The target is an XRE family transcriptional regulator from Burkholderiales. Its binding site is a mostly helical surface of hydrophobic side chains mixed with polar and charged ones.

Target sequence: MDSAQIRHKNFRKLFDDFVRQHPDLPQRGMLKLFAQHLELSDRYLSHIKCNRKNIGNNVARVIEERLKLPHGWMDREHDAFNMPVDEKEKLFVETALTLFRAQPENAREIMIDMLRQRLQTPPPATKRRTPKFD

Starting minibinder, 72 residues: QIIESMSPKEALDFFKEFLDRLEKRIKKKYPPSDKEGQKSLKALKKLRRAHEEFRKDGNSRPFVYMFLYLAQ

This is the structural model for those sequences.
């Protein structure tokens, strides 16, 4: 997947999260409100949403800054990543980051060791893929 | 990535094992009266409670995010 496709997919996720965070507002006009939130042209965002224009480097950095995302976030794949959208998920993420920053070597060492063990475990007797219907 | 291919149950079980191992290391590193160790154990207890809540809902998304962050 190239950089433009990654950015468009990430933009779509951010817009969907914005819509989800404002369930009391009419769905009509949400793109305009999102553009206002980002301080970007709603015409420009409409072209991005319709995949008629790529997200340039400057716009990607503006989106990251306005949404308080890490630098380069728009350029990374986040297939399993979702922004915390409610207070319970936000509190969990904040608590986890606080703990990881207090125990950075231990957290990283344990994570690496557990991932290595998972790769090296003789797999297949119990390793099954479920059908995609779930 | 291996983390991204985990089912919700696998991700929740993985996170529990991660917390179990981290707790052992904190308890080994700090005496029971150490303020830094106690702060970490309190945060870990909050995470265990949240883990139980998300396990009831089958929601593994916050844990996958945390694992991807740590794997950087």

No binding has been measured; every structure and outcome here is a computed prediction. Each variant makes substitutions in the reference, the best binder so far, and is compared with it.

Q: Binder Ala43 (helix 2) grazes target Thr95 and Leu99, and binder Leu70 (helix 3) rests against target Phe100 and Met111. Would p.Ala43Thr/p.Leu70Ala make the binder better?

A: Probably not; it looks unchanged, and the reference stays. Thr43 settles against target Leu99, while Ala70 hardly reaches the old partners. The two effects may offset each other.

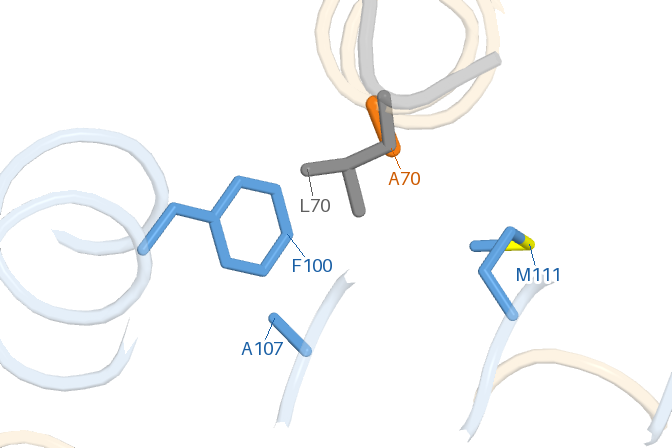
The p.Leu70Ala substitution near target Phe100, Ala107 and Met111, with the old side chain gray, the new one orange and target residues blue. These views use one predicted model apiece and draw its polar contacts as dashes; the text goes by what most predictions agree on, which may be fewer bonds.

Q: Binder Tyr69 (helix 3) just brushes target Leu97. After p.Tyr69Phe, does binding go down?

A: No, predicted binding stays level, so tyrosine remains. Without the hydroxyl, the ring lies against target Leu97 and Phe100, but this extra hydrophobic contact brings no evident benefit.

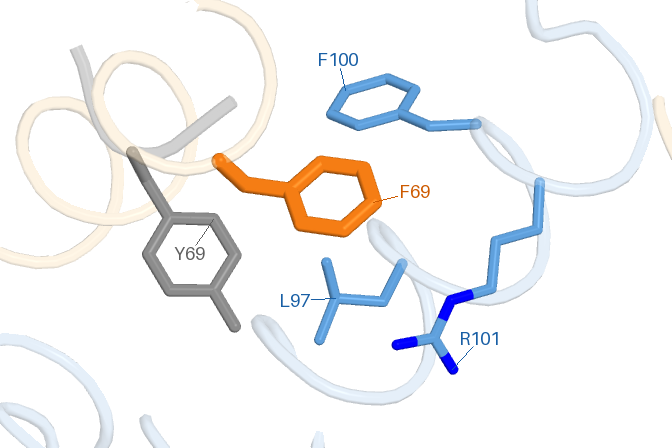
The p.Tyr69Phe substitution with target Leu97, Phe100 and Arg101.

Q: Binder Phe63 (helix 3) leans on target Phe92. Is p.Phe63Val a gain or a loss for binding?

A: A predicted gain, and this variant becomes the reference. Val63 still meets target Phe92, and binder Arg25 adds a salt bridge to target Asp113. A smaller hydrophobic side chain may fit more comfortably beside the target's ring.

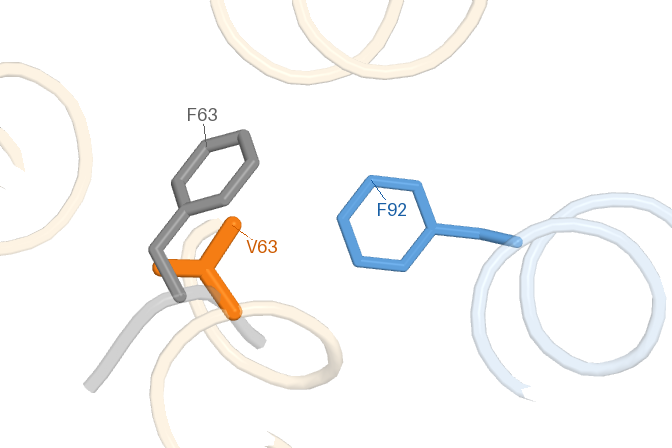
The p.Phe63Val substitution beside target Phe92.

Q: Binder Arg25 (helix 1) touches target Asn106 and Ile110 and forms salt bridges with Glu109 and Asp113. Would p.Arg25Leu compromise the binder's hold?

A: Yes, the predicted hold weakens, so arginine stays. Leu25 retains only target Asn106, which binder Leu22 no longer reaches. A nonpolar side chain probably suits this acidic patch poorly.

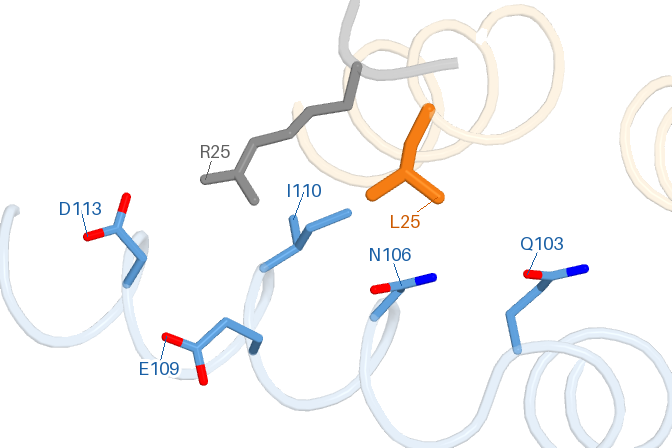
The p.Arg25Leu substitution among target Asn106, Glu109, Ile110 and Asp113.

Q: Binder Phe15 (helix 1) meets target Phe92, and binder Leu70 meets target Phe100 and Met111. How does p.Phe15Arg/p.Leu70Gly alter the interaction?

A: The predicted interaction is greatly diminished, and the variant is dropped. No reliable bound arrangement emerges, so there are no contacts to read. A charge in hydrophobic surroundings or a helix-loosening glycine could be responsible, alone or together.

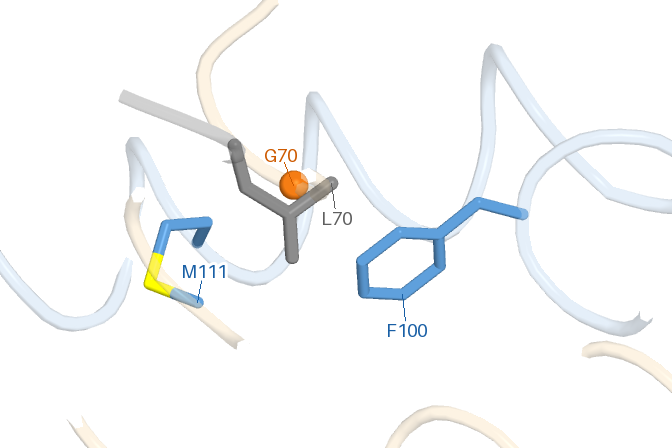
The p.Leu70Gly substitution with target Phe100 and Met111.

Q: Binder Asn59, in the loop before helix 3, hydrogen-bonds to target Glu89. How does p.Asn59Ser rate as a modification?

A: Neutral, by prediction, and it is not kept. The shorter serine only grazes target Glu89, and binder Arg25 loses its bridge to target Asp113. Neither link appears essential.

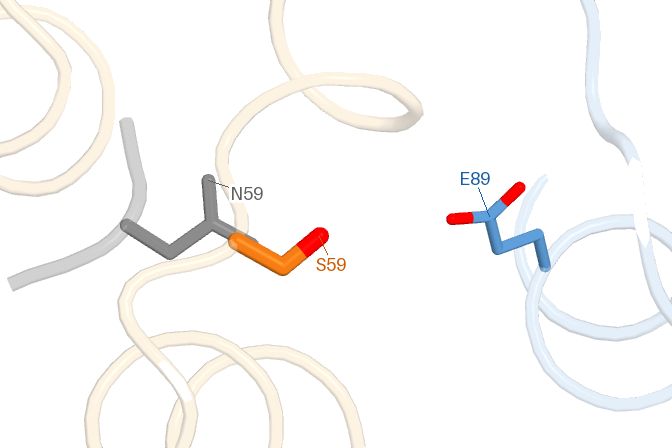
The p.Asn59Ser substitution near target Glu89.

Q: Binder Pro62 (helix 3) sits against target Glu89 and Phe92. Would p.Pro62Tyr make the binder better?

A: Probably not; it looks worse, so proline stays. Tyr62 keeps both partners, reaches target Pro84, and hydrogen-bonds to Glu89 and the Val85 backbone. However, binder Met66 loses target Leu97, suggesting that the bulky ring disturbs packing farther along the helix.

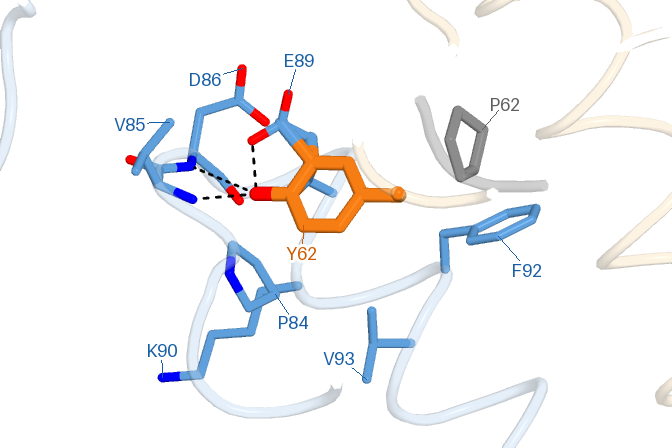
The p.Pro62Tyr substitution among target Pro84, Val85, Glu89 and Phe92.

Q: Binder Arg21 (helix 1) lies along target Ile110 and Met114 and hydrogen-bonds to Gln117. Does binding fall after p.Arg21Tyr?

A: Yes, predicted binding falls, and the reference stands. Tyrosine preserves the packing but not the hydrogen bond. Binder Ile2 also loses target Arg118, and binder Arg25 its bridge to target Asp113. Arginine's flexible stem and polar tip may serve this mixed surface better than a rigid ring.

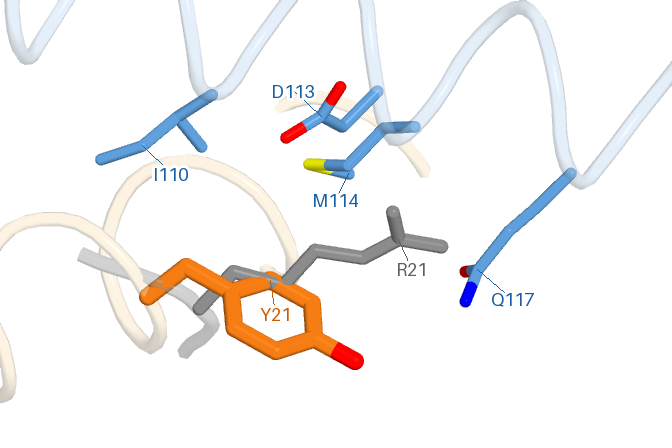
The p.Arg21Tyr substitution with target Ile110, Met114 and Gln117.

Q: Binder Ile2, in the opening loop, touches target Arg118 and Leu119, and binder Pro62 touches target Glu89 and Phe92. Is p.Ile2Val/p.Pro62Ile a gain or a loss?

A: Seemingly neither; the prediction is a wash, and neither substitution is kept. The old contacts persist, with Val2 adding target Leu115 and Ile62 adding target Pro84 and Val93. More contacts need not mean a better design.

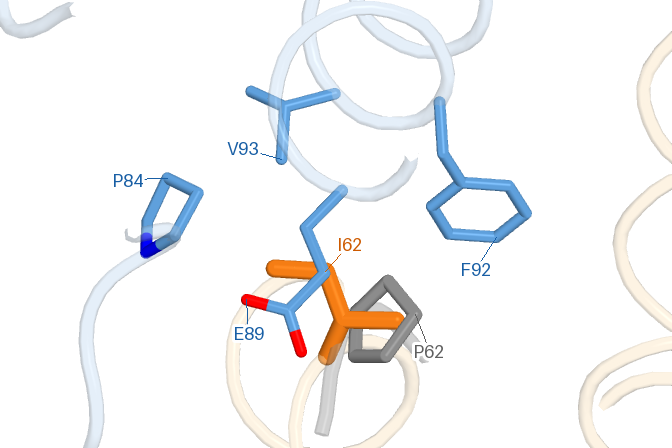
The p.Pro62Ile substitution among target Pro84, Glu89, Phe92 and Val93.

Q: In helix 3, binder Pro62 contacts target Glu89 and Phe92, and binder Phe67 contacts target Met111. Would p.Pro62Ile/p.Phe67Arg compromise the hold?

A: Yes, the hold is expected to loosen, so both are set aside. Ile62 meets only target Phe92, and Arg67 merely brushes target Asp79. Binder Ile2 and Tyr65 gain contacts, but Phe54, Asn59 and Val63 lose some. Since Ile62 is tolerated in the previous variant, trading the hydrophobic ring for a charge is the likelier cause, though it is not tested alone.

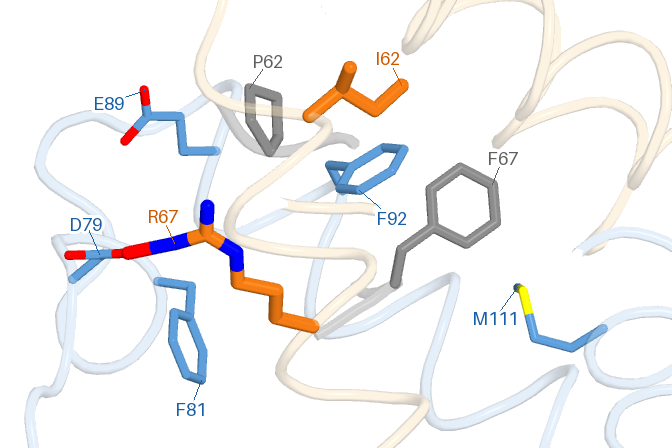
The p.Pro62Ile/p.Phe67Arg substitutions with target Asp79, Glu89, Phe92 and Met111.

Q: Binder Phe14 (helix 1) nestles against target Met111, Met114 and Leu115, while the binder's terminal Gln72 has no steady partner. How does p.Phe14Ile/p.Gln72Val alter the interaction?

A: The modelled interaction is diminished, and the reference stays. Ile14 touches target Met114 and Arg118 but leaves Met111 and Leu115, while Val72 skims target Arg108. Isoleucine may cover the hydrophobic patch less well than a ring, although the two substitutions cannot be separated.

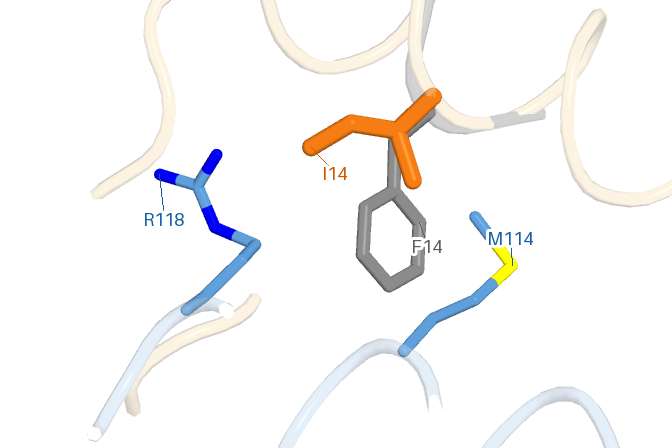
The p.Phe14Ile substitution near target Met114 and Arg118, with the old binder laid onto the new pose.

Q: Binder Lys29 (helix 1) grazes target Gln103 and Asn106, and binder Phe54 (helix 2) rests on target Lys88, Glu89 and Phe92. How does p.Lys29Gln/p.Phe54Leu rate?

A: Beneficial, by prediction, and both enter the reference. Gln29 hydrogen-bonds to target Asn106, and Leu54 keeps target Lys88 and Phe92. Binder His51 now meets target Phe92, and binder Asp57 bridges to target Lys88. Against that, binder Arg61 nears the like-charged target Lys13, and binder Arg25 loses its bridge to target Asp113. The new hydrogen bond, a closer fit of helix 2, or both may explain the gain.

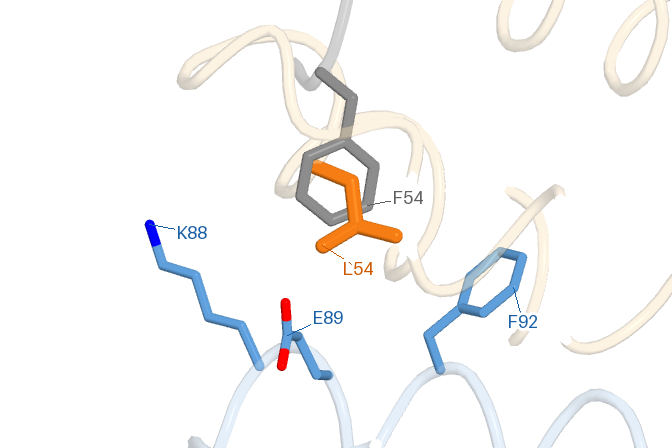
The p.Phe54Leu substitution with target Lys88, Glu89 and Phe92.

Q: Binder Gln1, at the tip of the opening loop, makes no lasting target contact. Would p.Gln1Ser make the binder better?

A: Probably, yes, and this variant becomes the reference. Serine has no lasting partner either, so the contacts do not explain the predicted gain.

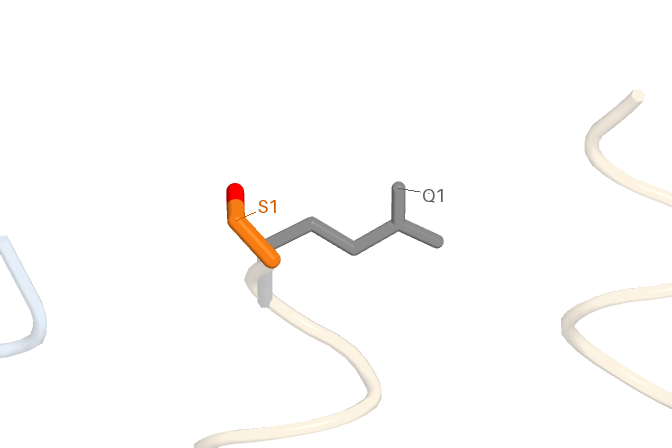
The p.Gln1Ser substitution, with the old binder laid onto the new pose and no target residue close enough to draw.

Q: Binder Ser5, in the opening loop, has no steady partner, while binder Phe18 (helix 1) sits among target Phe100, Ala107, Ile110, Met111 and Met114. Does binding go down after p.Ser5Met/p.Phe18Arg?

A: Yes, computed binding goes down, and neither is kept. Met5 finds no steady partner. Arg18 keeps target Met111 and Met114 and hydrogen-bonds to the Ile110 backbone, but loses Phe100 and Ala107. Binder Phe15, Leu19 and Leu22 pick up target Met111, while binder Met6, Glu10 and Glu17 lose contacts. A charge in this hydrophobic pocket plausibly shifts helix 1, though Met5 may contribute.

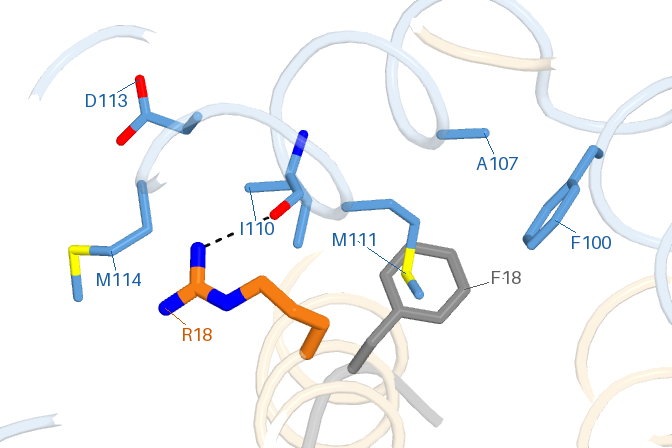
The p.Phe18Arg substitution among target Phe100, Ala107, Ile110, Met111 and Met114.

Q: Binder Arg25 hydrogen-bonds to target Asn106, touches Ile110 and bridges to Glu109, while binder His51 (helix 2) meets target Phe92. Is p.Arg25Gln/p.His51Trp a gain or a loss?

A: Seemingly neither, so the reference stands. Gln25 touches only target Asn106, and Trp51 stays on target Phe92. Polar glutamine may suit position 25 better than leucine does, or tryptophan may offset a loss there.

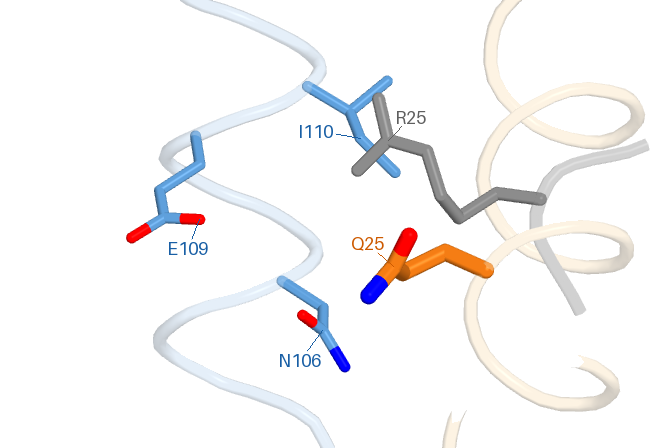
The p.Arg25Gln substitution with target Asn106, Glu109 and Ile110.

Q: Binder Glu10 (helix 1) forms a salt bridge with target Arg118. Would p.Glu10Val compromise the hold?

A: Unlikely; the predicted hold stays about the same, and glutamate remains. Valine only skims target Arg118, suggesting that this salt bridge contributes little.

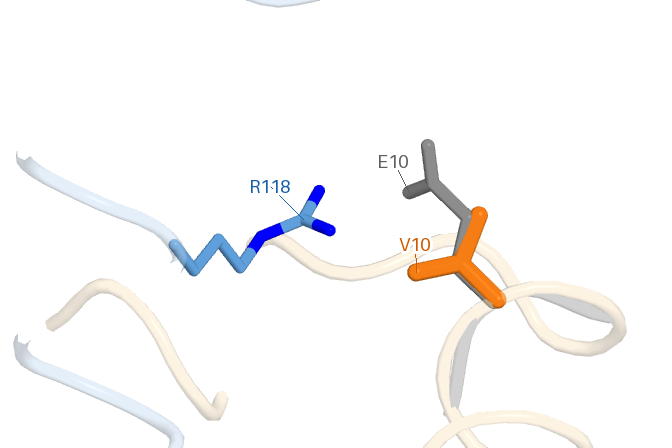
The p.Glu10Val substitution near target Arg118, with the old binder laid onto the new pose.

The best design carries p.Gln1Ser/p.Lys29Gln/p.Phe54Leu/p.Phe63Val. It ranks far above the start, and its interface is predicted with confidence.

Final sequence: SIIESMSPKEALDFFKEFLDRLEKRIKKQYPPSDKEGQKSLKALKKLRRAHEELRKDGNSRPVVYMFLYLAQ

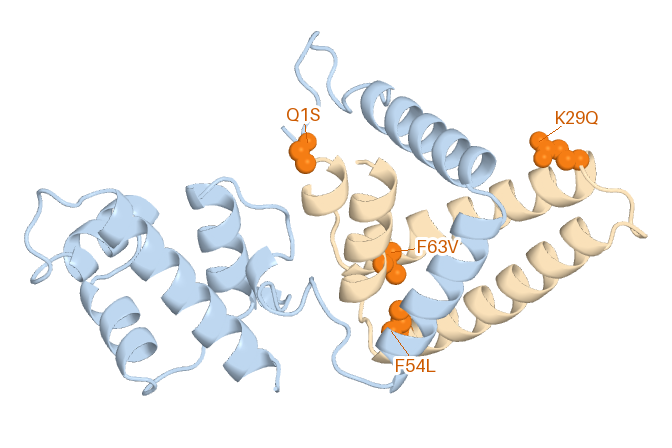
The whole final complex, with the target pale blue, the binder pale orange and side chains that differ from the start as orange spheres.

Against this target, the predictions favor hydrophobic cover over two patches. Around target Phe100, Met111 and Met114, they favor phenylalanine at binder positions 14, 18 and 67, though the evidence comes from paired substitutions. Around target Phe92, they favor modest bulk: binder Val63, proline over tyrosine at 62, and Leu54 (tested only with Gln29), alongside the retained Phe15 and Leu47.

Along the binder's helix 1, the favored side chains are long and polar: Arg21 toward target Gln117, Arg25 or possibly glutamine near target Asn106 and Glu109, and Gln29 toward target Asn106. The polar links from binder Glu10 and Asn59 each appear dispensable.

The predictions disfavor leucine at binder position 25, tyrosine at 21 or 62, and variants that replace an interface phenylalanine with arginine, above all the one that also puts glycine in helix 3.